User: Which surface does this 67-residue minibinder cover on its target, an HTH araC/xylS-type domain-containing protein from an unclassified Chryseobacterium?

Target: MSKEIGTDYQLIAAIQKHILQHKGTVSSKDLENFSGYSERHLERKFEDYLGISPKKYTNIIRLHYFLSLMNQGISKENLTTLSYRAGYSDQSHLIREFKKNIGLTPKQYVKTENKMAVNFIEL

Starting binder: QASPRQRFQFLLLKGFVVYLILEAKIAGKSKAALERIWARNKDKLMSLAPEDQKARAKRIVQKAIDD

The two are predicted to dock like this:
Amino acid sequence: MSKEIGTDYQLIAAIQKHILQHKGTVSSKDLENFSGYSERHLERKFEDYLGISPKKYTNIIRLHYFLSLMNQGISKENLTTLSYRAGYSDQSHLIREFKKNIGLTPKQYVKTENKMAVNFIEL
Amino acid sequence: QASPRQRFQFLLLKGFVVYLILEAKIAGKSKAALERIWARNKDKLMSLAPEDQKARAKRIVQKAIDD
């Protein structure tokens, strides 16, 4: 079994690193295979250390990656293309997550002066 | 009363700080130590401009390693 990654602390760090390296484009099945632990076990441990689930953390990292792509590149690519590059199933999925977490649609956000920092997610 | 954006940035910053602590094996001693480090530093970190938060988080972790 590959579940012997180390102590609980090492497990959580390895999972966080894995999520970051894949820019939030990982599933619960991927995390189970990576860690050797069940989704339920990982949820409990992740909640204990970060106060959120692996799924929620993954969604936050994916949205942060989307923000980095928007900042980079960016005036000419449409939201559909950027959504797929960031691993969203479609543009509607992205817009819902973006508005929930940012308080604006992506279109509204692009017009603001108050951009978010995206540089502290990099390893 | 935090806005959605502020809560999002808080979770990103907390995740980053926790990751740094766990990678440095500091929290291998206890979960309580991790929570104390975060609780002690979260208000200062959140008060900084985003470009300064990363550097300060790294210094916090380095200090904890030295302690």
């Amino acid at each position: 079994m590959s579940k012997e990654i180390g102590t609980d602390y090492q497990l959580i760090a390895a999972i966080q690193k894995h999520i970051l390296q894949h820019k939030g484009t990982v599933s619960s099945k991927d995390l189970e295979n990576f860690s050797g632990y069940s989704e339920r076990h990982l949820e409990r441990k992740f909640e204990d250390y970060l106060g959120i689930s692996p799924k929620k953390y993954t969604n936050i990292i994916r949205l942060h990656y989307f923000l980095s792509l928007m900042n980079q590149g960016i005036s000419k690519e449409n939201l559909t293309t950027l959504s797929y590059r960031a691993g969203y199933s479609d543009q509607s999925h992205l817009i819902r997550e973006f508005k929930k977490n940012i308080g604006l649609t992506p279109k509204q956000y692009v017009k603001t002066e108050n951009k978010m920092a995206v540089n502290f997610i990099e390893l | 009363q935090a806005s959605p954006r502020q809560r999002f940035q808080f979770l990103l910053l907390k995740g980053f700080v926790v990751y740094l602590i766990l990678e440095a094996k500091i929290a291998g001693k206890s979960k309580a130590a991790l929570e104390r480090i975060w609780a002690r530093n979260k208000d200062k970190l959140m008060s900084l401009a985003p470009e300064d938060q990363k550097a300060r988080a790294k210094r916090i972790v380095q200090k904890a390693i030295d302690d």

Reply: It covers a mostly helical surface with several hydrophobic patches. The binder's first helix runs from target I102 and M116, past I60, H64 and F120, to Q16 and Y9. Its second helix meets target D48 and Y49, and its third reaches N119 and F120. Every structure and outcome here is computed, not measured.

User: With the starting design as the reference, what does L13T do?

Reply: Binder L13, in the first helix, only grazes target F120. The mutant scores far below the reference and has no reliably predicted pose. So small a contact hardly explains this, though threonine's branched, polar side chain may destabilize the helix.

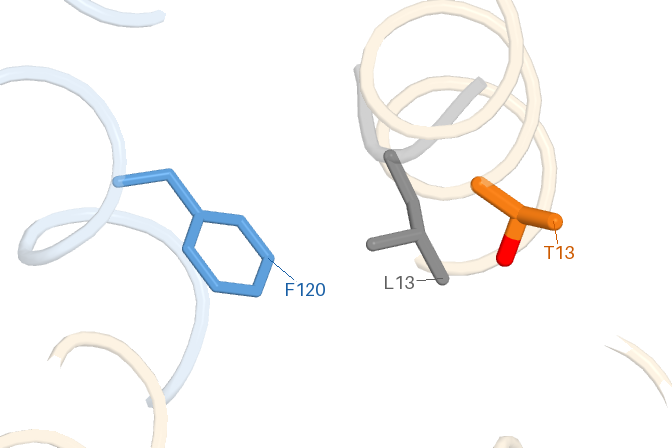
L13T beside target F120, with the old side chain gray, the new one orange and target residues blue. Throughout, dashed lines are the polar contacts of just the one model drawn; the text counts only contacts that most of the models share.

User: What about R5M?

Reply: Binder R5, early in the first helix, rests on target I102 and M116 and hydrogen-bonds to the backbones of N101 and N114. This mutant comes out far ahead in the prediction and becomes the reference. M5 loses those bonds but keeps the packing and adds target Y109, while binder P4 gains target I102. A flexible, uncharged side chain probably suits this hydrophobic patch better.

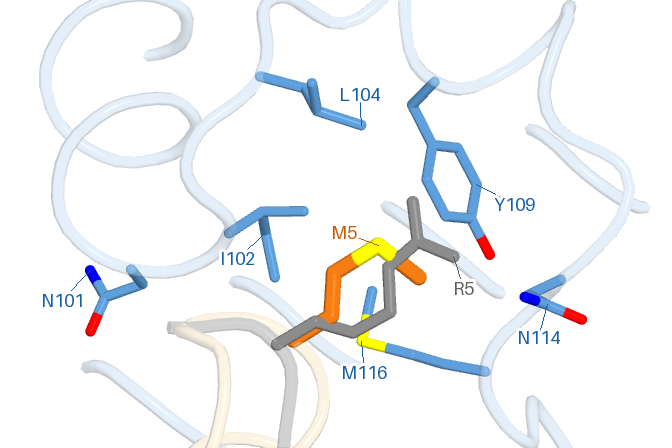
R5M among target N101, I102, Y109, N114 and M116.

User: And L12V?

Reply: Binder L12 lies against target I60, H64 and F120. The substitution is predicted to be helpful, so the reference now carries R5M and L12V. Valine keeps target H64 and F120 but gives up I60, and binder F8 gains target L67. The smaller side chain may let its neighbor settle deeper.

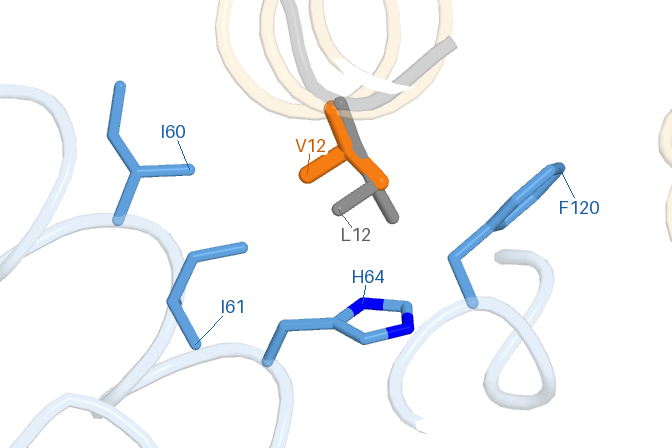
L12V with target I60, I61, H64 and F120.

User: How does F16K fare?

Reply: Binder F16, midway along the first helix, contacts target F120 and L123. Lysine is predicted to be very harmful, leaving no dependable pose. A charge is probably a poor replacement for a ring between these nonpolar residues.

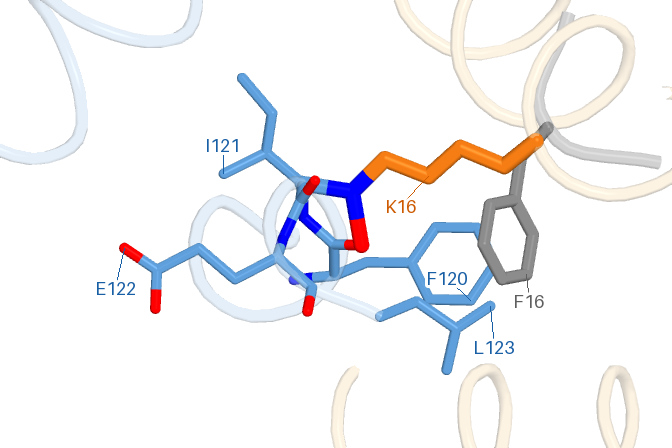
F16K near target F120, I121, E122 and L123.

User: What happens with F8W?

Reply: Binder F8 sits in a pocket formed by target I60, L63, H64, L67, N101, I102 and M116. The mutant falls far behind in the prediction and cannot be placed with confidence. Tryptophan is likely too large for so enclosed a site.

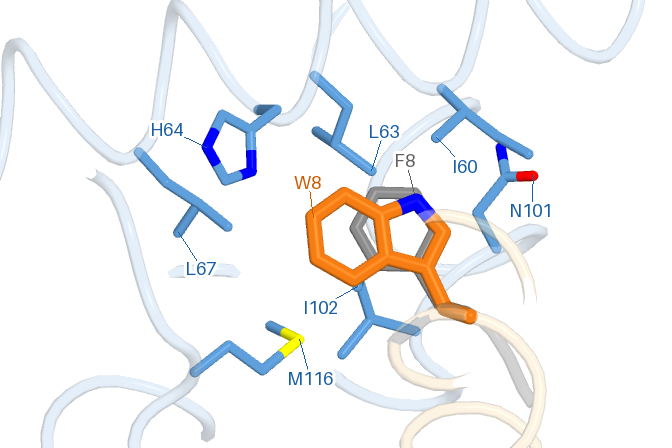
F8W among target I60, L63, H64, L67, N101, I102 and M116.

User: And P50A?

Reply: Binder P50, in the loop before the third helix, touches target M116 and A117. With alanine, the design scores far below the reference, and its pose is uncertain. Proline's rigid ring may hold the loop in shape as well as supply contact.

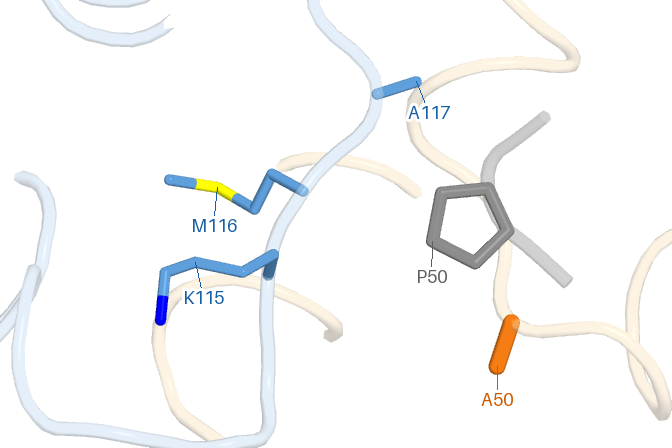
P50A, laid onto the earlier design's pose, near target K115, M116 and A117.

User: What about L22M with K31R?

Reply: Binder L22 meets target Y9, I12 and Y49, while binder K31, in the second helix, leans on target D48 and Y49. The pair comes out behind in the prediction. Both new residues keep those partners, and R31 adds a salt bridge to target D48, so the contacts do not explain the decline.

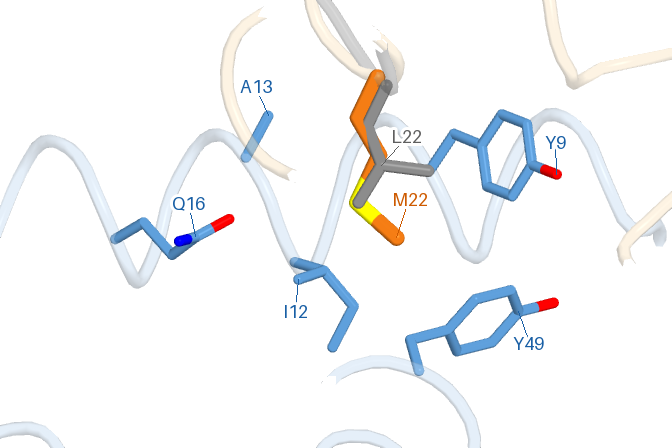
L22M with target Y9, I12, A13, Q16 and Y49.

User: And Y19N with L34V?

Reply: Binder Y19 spreads over target A13, Q16, K17 and L123, and binder L34 brushes target Y49. Together the substitutions are predicted to be harmful. V34 rests against target Y49, but N19 retains only target Q16. Losing the broad ring is a plausible cause, though neither change is tested alone.

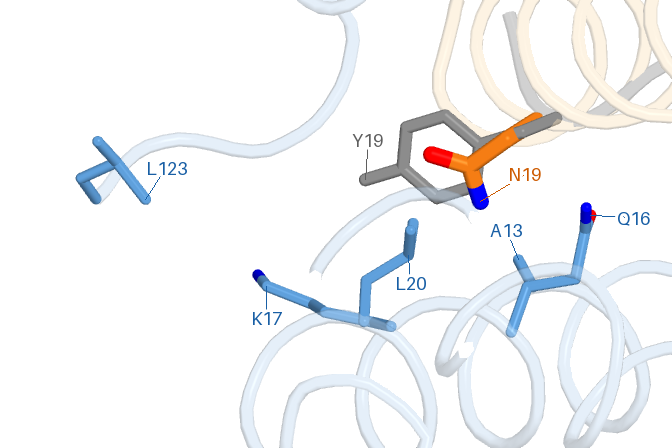
Y19N near target A13, Q16, K17, L20 and L123.

User: What do Y19M and K31W do together?

Reply: They replace the same tyrosine, over target A13, Q16, K17 and L123, and the lysine beside target D48 and Y49. This mutant scores far below the reference. M19 touches target Q16, L20 and L123, W31 keeps only target Y49, and binder L22 loses Y49. The missing tyrosine ring, the lost positive charge near target D48, or both could be responsible.

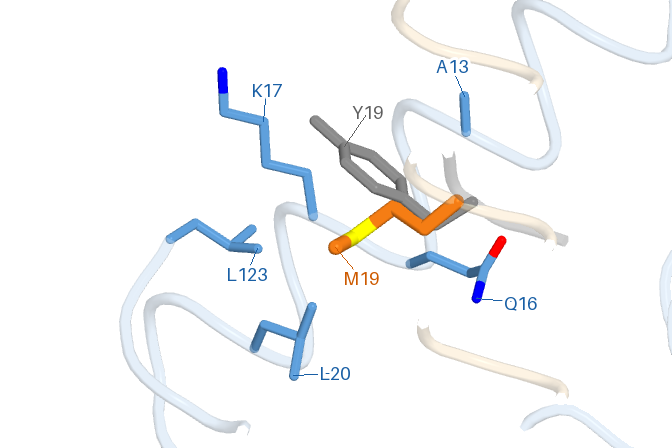
Y19M near target A13, Q16, K17, L20 and L123.

User: How about K14Y?

Reply: Binder K14, in the first helix, makes only glancing contact with target L50. Tyrosine comes out far behind in the prediction. It lies against target L50 and hydrogen-bonds to the backbone of Y49, apparent gains that leave the result unexplained.

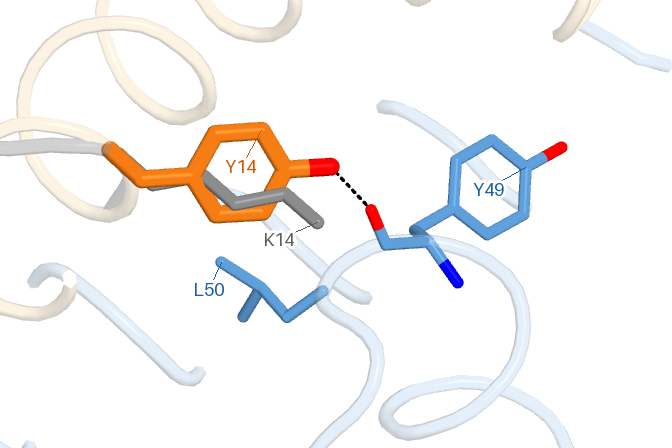
K14Y beside target Y49 and L50.

User: And L11E with L13F?

Reply: In the reference, binder L11 touches target I60 and binder L13 touches target F120. The combination is predicted to be very harmful, and no trustworthy pose emerges. Glutamate beside a hydrophobic residue is probably costly, but the bulkier F13 may contribute too.

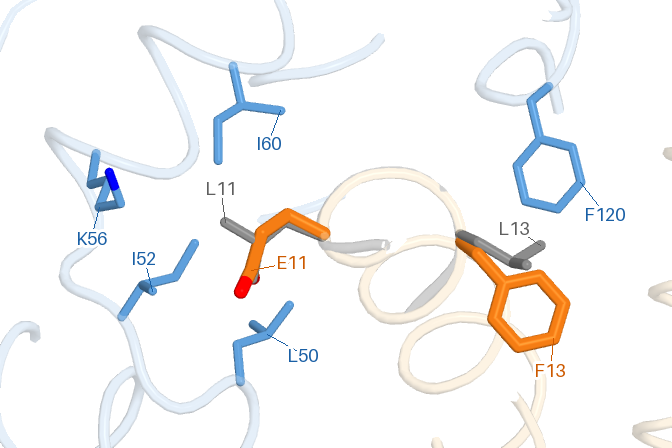
L11E and L13F with target L50, I52, K56, I60 and F120.

User: What does F16W do?

Reply: It enlarges the binder ring that contacts target F120 and L123. The mutant scores far below the reference. W16 keeps both partners and adds target E122, so lost contact is not the explanation. Taken with F16K, this suggests that the site is sensitive to shape as well as polarity.

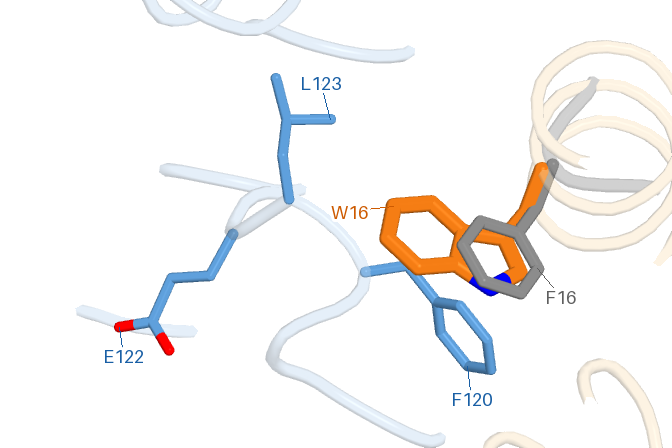
F16W against target F120, E122 and L123.

User: And G15S?

Reply: Binder G15 hydrogen-bonds through its backbone to target Q16. Serine comes out behind in the prediction. It keeps that bond and reaches target Y57, but binder F8 loses target L67 and binder V12 loses target H64. In this background, the added side chain may nudge the helix away from the pocket.

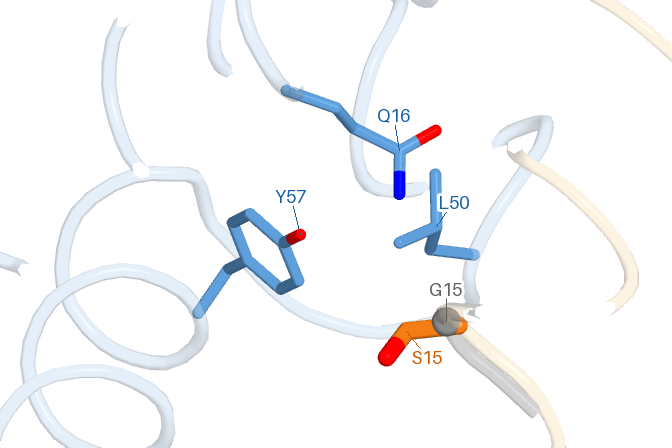
G15S with target Q16, L50 and Y57.

User: What about Q9Y with K31L?

Reply: Binder Q9 rests on target M116, and binder K31 on target D48 and Y49. The pair is predicted to be very harmful. The binder's new tyrosine covers target M116, A117 and F120. L31 keeps target Y49 and forms a backbone hydrogen bond to target Y9, but leaves D48. Removing the charge near that aspartate may matter, though the two effects cannot be separated.

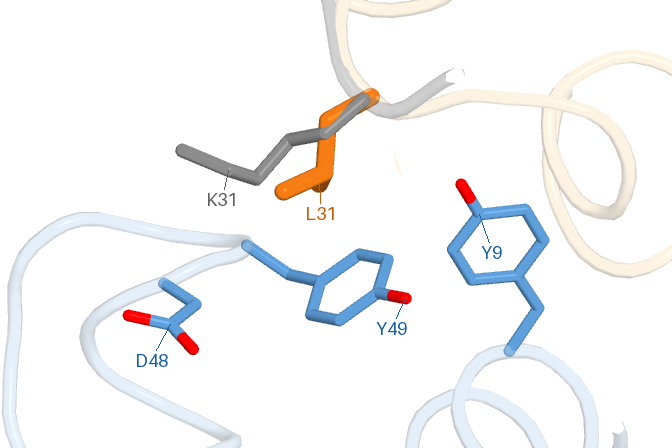
K31L near target Y9, D48 and Y49.

User: How do E23M and G28L fare together?

Reply: Binder E23 skims target A13, and binder G28, in the loop after the first helix, has no lasting target contact. The mutant lands far behind in the prediction. Neither new residue gains a partner, yet the pose shifts: binder Y19 loses target A13 and L123, and binder K31 loses target D48. One possibility is that the turn needs glycine's backbone freedom.

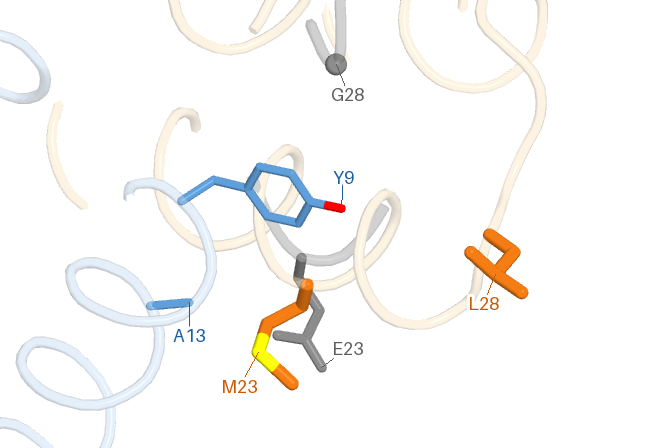
E23M and G28L with target Y9 and A13.

User: And K31N with K54F?

Reply: Binder K31 contacts target D48 and Y49. Binder K54, in the third helix, lies on target N119 and F120 and hydrogen-bonds to the backbones of N119 and E122. This mutant scores far below the reference. N31 hydrogen-bonds to target Y49 but loses D48, while F54 touches target A117 and N119 without either backbone bond. Losing polar interactions at either site could account for the drop.

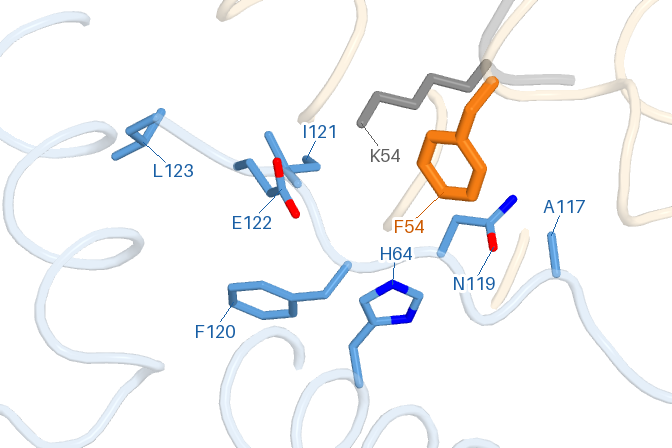
K54F near target A117, N119, F120 and E122.

User: What about K14R with G15S?

Reply: Binder K14 just reaches target L50, and the backbone of binder G15 bonds to target Q16. The pair comes out ahead in the prediction and becomes the reference. R14 hydrogen-bonds to the backbone of target L50, while S15 keeps target Q16 and adds Y57. Binder V12 gains target I60 and I121, and binder F16 also gains I121. In exchange, binder L11 loses target I60, and binder Y19 loses target A13 and L123.

Since G15S alone is predicted to be harmful, arginine makes the difference in the serine background, perhaps by anchoring the helix where serine fits. K14R is not tested alone.

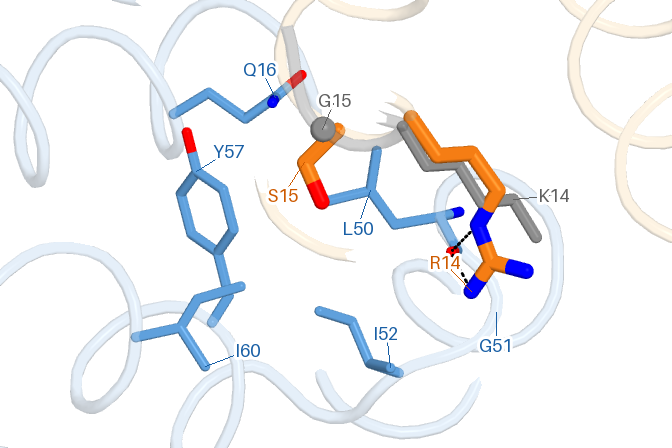
K14R and G15S with target Q16, L50, G51, I52, Y57 and I60.

User: Which design is best overall?

Reply: The one carrying R5M, L12V, K14R and G15S, which scores far above the start and has a confidently predicted interface.

Final binder: QASPMQRFQFLVLRSFVVYLILEAKIAGKSKAALERIWARNKDKLMSLAPEDQKARAKRIVQKAIDD

Its first helix still supplies most of the contact. Its third helix now meets the target stretch from E47 to G51, including a salt bridge from binder R56 to target E47. Binder K31, P50 and K54 no longer appear at the interface.

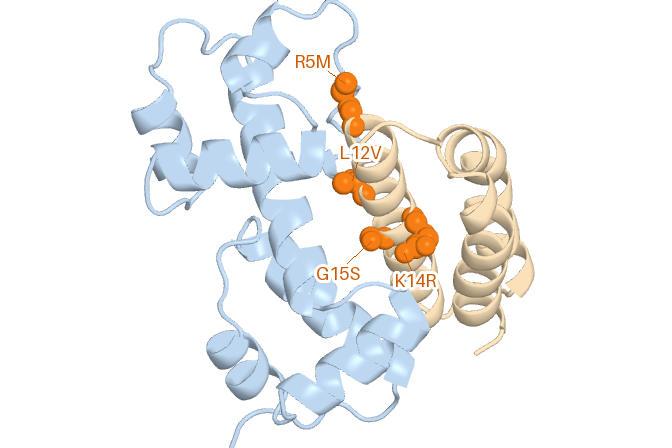
The whole final complex, with the target pale blue, the binder pale orange and side chains that differ from the start as orange spheres.

User: So what does this target want from a binder?

Reply: The predictions favor a helix with closely fitted hydrophobic side chains: methionine at binder position 5 against target I102, Y109 and M116, phenylalanine at 8 in the pocket around target H64, and valine at 12 and phenylalanine at 16 against target F120 and I121. They favor arginine at 14, bonded to the backbone of target L50, and favor serine at 15 only in its company. Tyrosine at 19, over target Q16 and K17, and leucine at 22, by target Y9 and I12, look worth keeping, although that evidence comes from paired substitutions.

They disfavor tryptophan at binder positions 8 and 16, lysine at 16, threonine at 13, tyrosine at 14 and alanine in place of the loop proline at 50. Every mutant that replaces binder K31 also falls behind, always alongside another change. Several such losing designs gain contacts, so the predictions appear to reward fit more than added bulk.